# Substitutions in a minibinder against an ESX-1 secretion-associated protein

The target was a bacterial ESX-1 secretion-associated protein.

Target sequence: MAEHITVNPAQLSALSRSYQQISTRIDGLSTIVAAAPGSAELTSALPGSRIVPAASTTCGKWSESLLAACTNIDVIAQAADALAVSALAHEHDQSAALEKLSWSR

Starting minibinder: PLLDEDEFRAKLEAFLKAADDSDDEEEREFARQFEDMLEKSLSELRDLKESMKSFVDDFIANSDDLSPAEKEFFKNIEKIIDS

All structures and changes in binding were computed rather than measured, and reflect how a predictive model judged each variant's interface.

## F8L

The substitution F8L, in the binder's first helix, was predicted to be beneficial. The starting binder could not be placed reliably on the target, whereas this design settled with L8 against target W62. The smaller leucine may have fitted more easily beside the bulky indole ring. This design became the incumbent, the basis for further substitutions and comparisons.

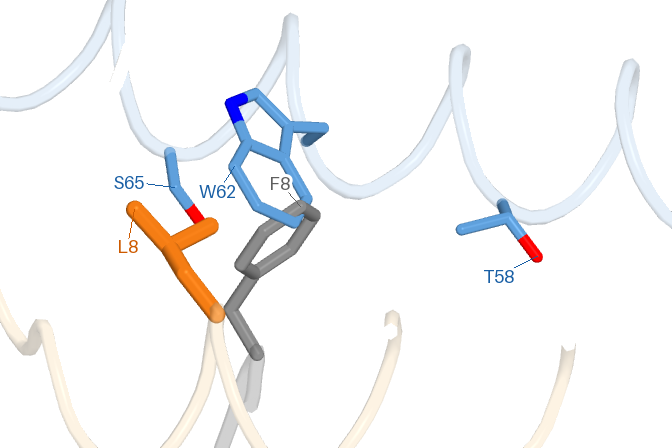
F8L near target T58, W62 and S65, with the old side chain in gray, the new one in orange and target residues in blue. Dashes in these pictures mark polar contacts in a single prediction; the text counts only contacts that most of the models share.

## E44V

E44V, in the second helix, was predicted to be neutral and was not kept. Glutamate had formed a salt bridge with target R25 and rested against target L29, while valine only grazed L29. Binder E70 also lost its hydrogen bond to the backbone of target V7. Neither polar interaction appeared essential.

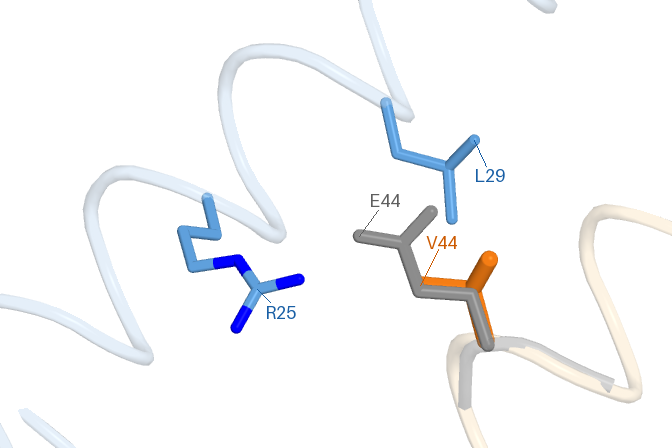
E44V beside target R25 and L29.

## F74L

In the third helix, F74L was predicted to be severely damaging. Phenylalanine had lain against target L12, and with leucine the binder no longer had a dependable placement. The larger aromatic side chain may have been needed to seat this helix, and F74 was retained.

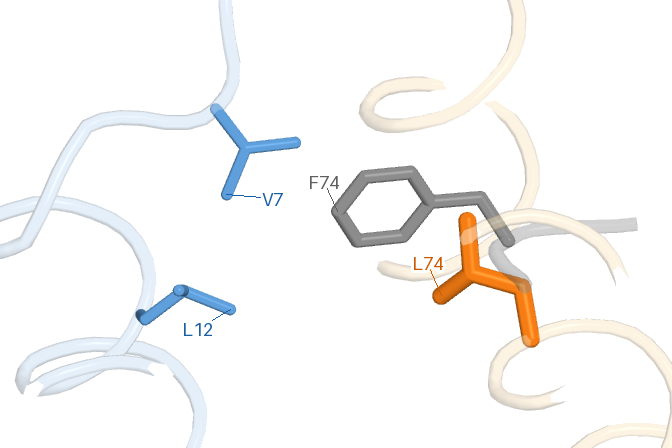
F74L with target V7 and L12.

## K11Y

The K11Y design was predicted to bind better and became the incumbent. Both side chains reached from the first helix to target K61, so tyrosine plausibly helped by replacing a like charge with a ring that could support the lysine's aliphatic stem. Binder L8 gained a backbone hydrogen bond to target W62, although hydrogen bonds from binder S41, D65 and E70 to target W62, T6 and V7, respectively, disappeared.

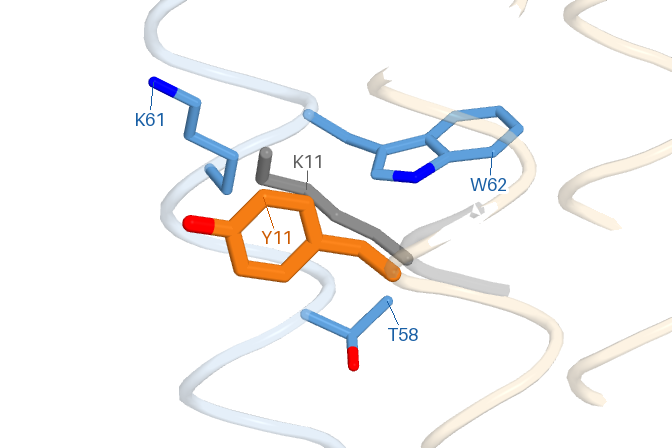
K11Y among target T58, K61 and W62.

## F34M

F34M, in the second helix, was predicted to be strongly advantageous and was carried forward. Phenylalanine had faced target A55, T58 and C59, whereas methionine met target A36 and P37. Binder L8, F15 and L38 gained contacts with target S65, T58 and C59, respectively. The flexible methionine probably vacated space that let neighbouring side chains close in.

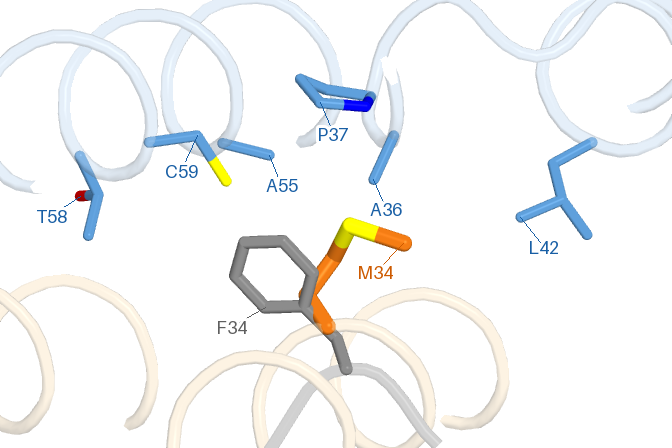
F34M with target A36, P37, A55, T58 and C59.

## E27T+L48Q

Together, E27T+L48Q were predicted to be highly deleterious and were discarded. Both lay in the second helix. T27 stayed against target I51 but lost the glutamate's hydrogen bond to target S49. Leucine had spanned target I22, R25 and I26, while the polar Q48 reached only I22. Binder F30 and M34 lost target V52 and P37, respectively, and binder E44 lost its salt bridge. Either substitution could have been responsible.

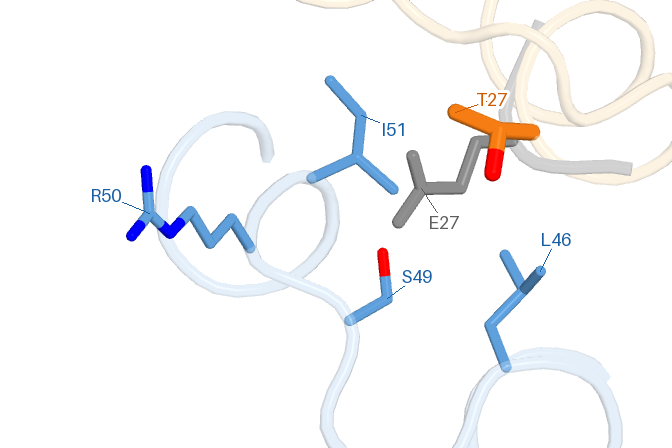
E27T near target L46, S49, R50 and I51.

## E26K

The charge reversal E26K was predicted to be tolerated, without displacing the incumbent. Glutamate in the second helix had only brushed target A45 and L46, and lysine leaned more fully on A45. These uncharged loop residues seemed indifferent to the sign of the charge.

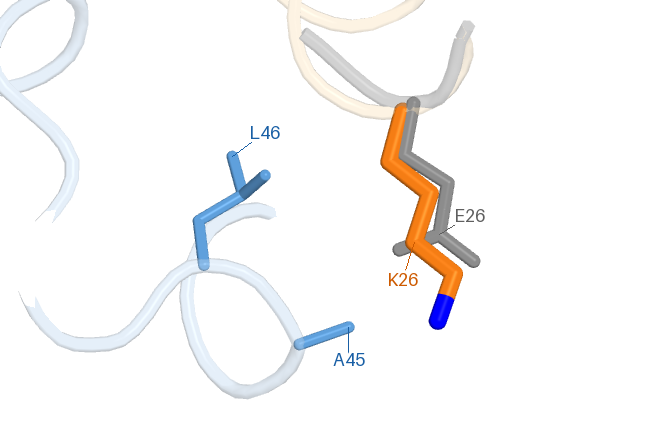
E26K beside target A45 and L46.

## A69G

A69G, in the third helix, was predicted to be harmless but was not adopted. Alanine had touched target L98, whereas glycine made no consistent contact, suggesting that the methyl group contributed little.

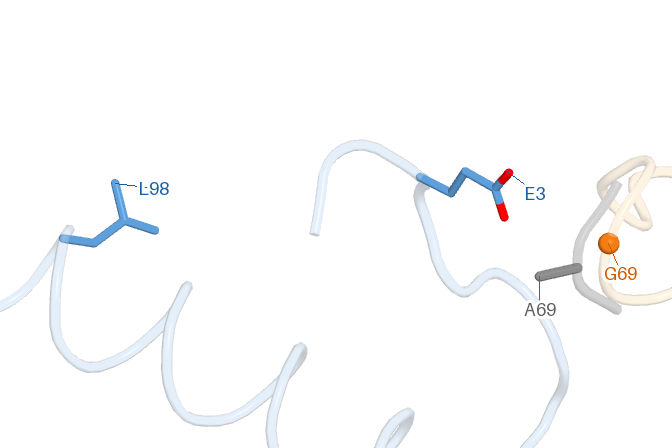
A69G with target E3 and L98.

## M52T

With M52T, the binder was predicted to bind far more weakly, so methionine stayed. From the second helix it had reached target Y19, I22 and I73. Threonine still touched and hydrogen-bonded to Y19 but lost the isoleucines, probably because its short, branched side chain could not span this hydrophobic patch. Contacts shifted elsewhere too: binder L48 gained target I73, for example, while binder L3 and L38 lost target L66 and C59.

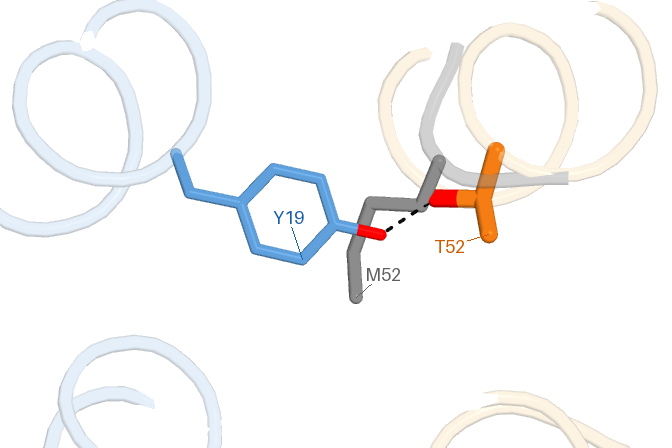
M52T at target Y19, with the old binder superimposed on the new pose.

## L2Y

L2Y, in the N-terminal loop, was predicted to be very harmful and was rejected. Leucine had nestled against target A69 and I73, while tyrosine merely skimmed target A68. Its long, rigid side chain may have been unable to occupy the same nonpolar site.

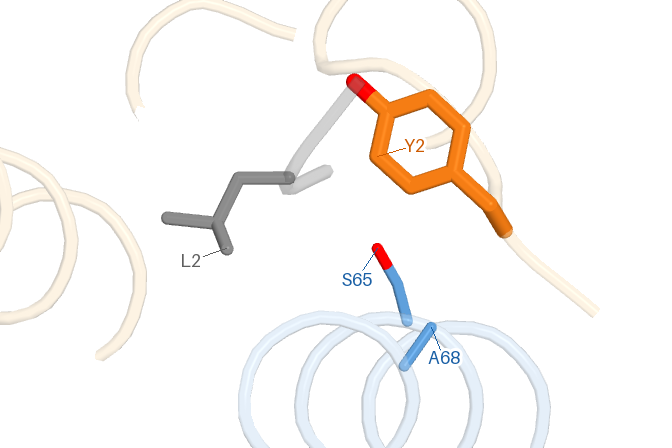
L2Y near target S65 and A68, with the old binder superimposed on the new pose.

## M34F+E70A

The M34F+E70A design was predicted to bind worse, and the incumbent stood. F34 returned to target A55, T58 and C59, and binder L8 and F15 lost the contacts gained with methionine. Binder A19 also lost target I51, although binder L45 gained target L66. In the third helix, A70 gave up a hydrogen bond to target T6 and most of the contact with V7. The earlier F34M result implicated the reversion, but the effect of E70A was not isolated.

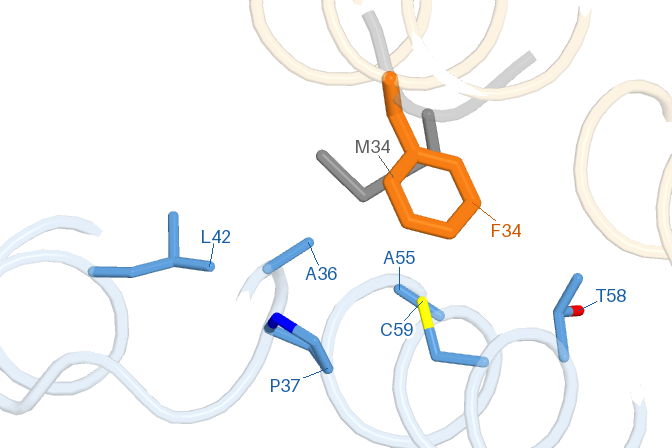
M34F with target A36, P37, A55, T58 and C59.

## A19E+D24E

A19E+D24E was predicted to be severely deleterious and was dropped. No reliable bound arrangement remained. A19, in the first helix, had sat against target I51, whereas loop residue D24 had scarcely reached target L46. A larger, charged side chain against isoleucine was the likelier cause, though the substitutions were not tested separately.

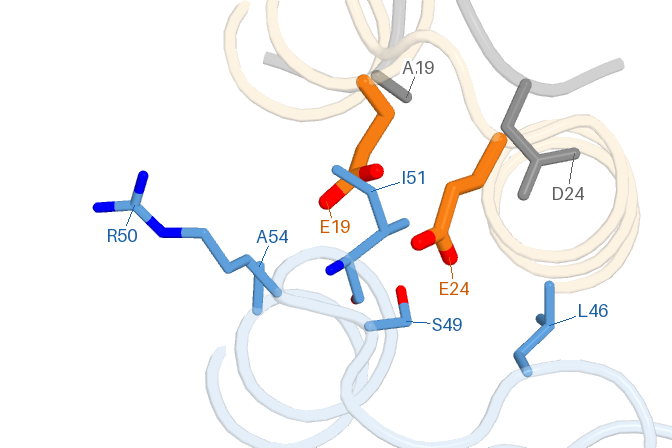
A19E+D24E superimposed on the earlier design's pose, near target L46, S49, R50, I51 and A54.

## L48Y+F55I

In the second helix, L48Y+F55I was predicted to be helpful, and both substitutions entered the incumbent. Y48 kept the leucine's contacts with target I22, R25 and I26 and extended to L29. I55 kept target Y19 but exchanged S18 and I22 for L15, which binder V56 and F59 now also reached. The salt bridge from binder E44 to target R25 was lost. Redistributing bulk may have improved the fit between the helices, but neither substitution could be credited alone.

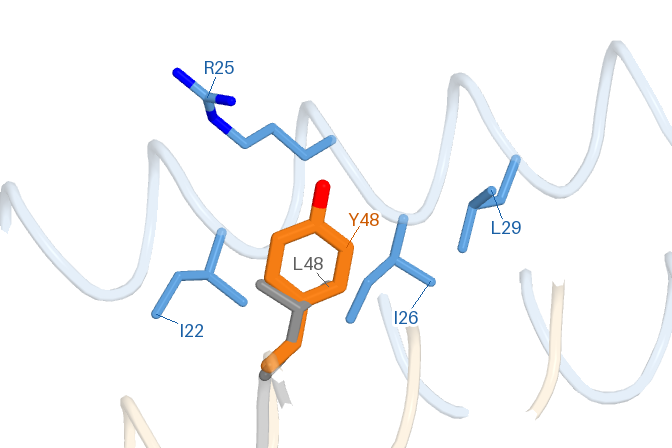
L48Y alongside target I22, R25, I26 and L29.

## L66I

L66I, in the loop before the third helix, was predicted to be neutral and was not retained. A glancing contact with target T6 and V7 became an equally faint one with N8. Gains elsewhere, such as binder F73 against target I76, may have offset losses such as binder V56 against target L15.

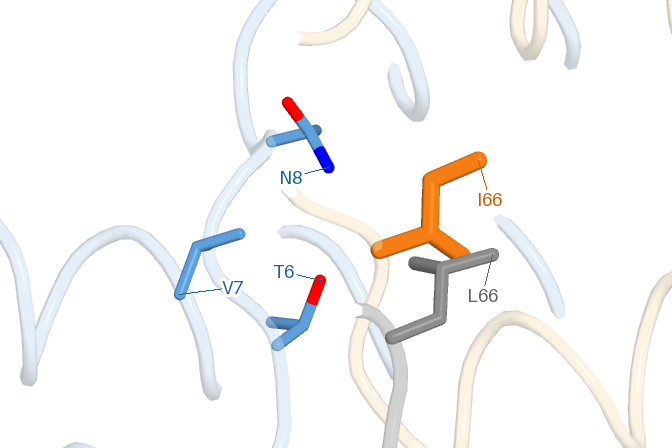
L66I near target T6, V7 and N8.

## R9H

The first-helix substitution R9H was predicted to be harmless, leaving the incumbent unchanged. Arginine had made no lasting contact and histidine only just reached target W62, consistent with a position at the margin of the interface.

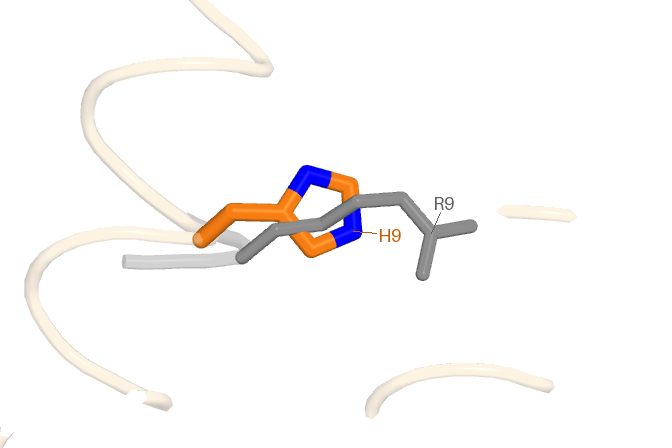
R9H, with no target residue close enough to be drawn.

## I55M

I55M was predicted to be tolerated but was not taken up. Methionine preserved the contacts with target L15 and Y19 and added S18. Binder I81 gained target Y19, while binder Y48 and F59 lost target L29 and L15, respectively. The site apparently accepted either hydrophobic shape.

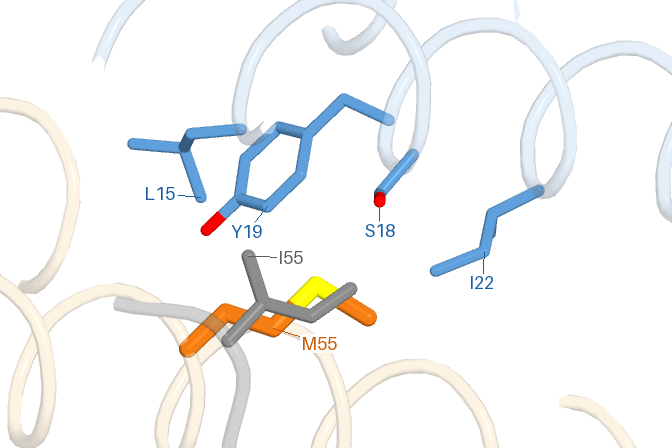
I55M among target L15, S18, Y19 and I22.

## E44M

The E44M design was predicted to bind about as well as the incumbent, which was kept. Methionine lay against target L29 as glutamate had, while binder S41 gained that contact and binder Y48 lost it. As with E44V, the charge at this position seemed dispensable.

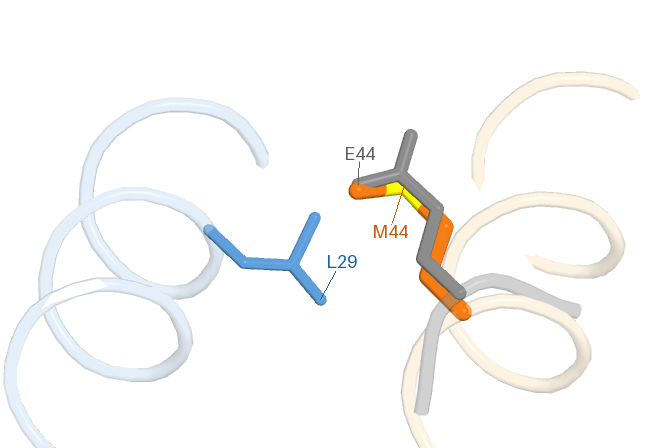
E44M beside target L29.

## F8L+K11Y+F34M+L48Y+F55I

The best design overall carried F8L+K11Y+F34M+L48Y+F55I. It was predicted to bind far better than the starting binder, through a confidently modelled interface.

Final sequence: PLLDEDELRAYLEAFLKAADDSDDEEEREFARQMEDMLEKSLSELRDYKESMKSIVDDFIANSDDLSPAEKEFFKNIEKIIDS

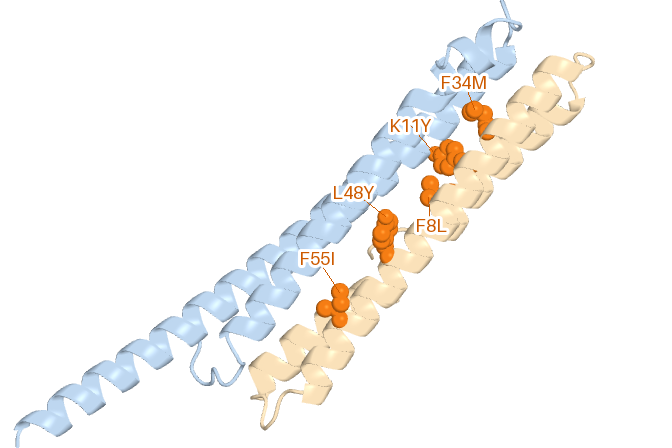
The final complex, with the target in pale blue, the binder in pale orange and side chains that differ from the start as orange spheres.

The predictions favored an extended, mostly hydrophobic interface with side chains sized to each site. Near the binder's N terminus, they preferred leucine to the aromatics tried at positions 2 and 8, against target A69/I73 and W62, respectively, and tyrosine to lysine at position 11, beside target K61. In the second helix, they favored flexible methionines at position 34, against target A36 and P37, and at position 52, reaching target Y19, I22 and I73. Binder Y48 was favored in combination with isoleucine or methionine at position 55, and the third helix appeared to need F74 against target L12. Binder F15, F30, F59 and F73 also made broad contacts but were never varied.

The substitutions tried at binder positions 9, 26, 44, 66 and 69 made little predicted difference, even when a salt bridge was removed. The predictions argued against shortening binder M52 or F74 and against an aromatic ring at position 34. Less certainly, since the evidence came from paired substitutions, they favored keeping binder A19 small and uncharged, position 48 large and mostly nonpolar, and E27 hydrogen-bonded to target S49.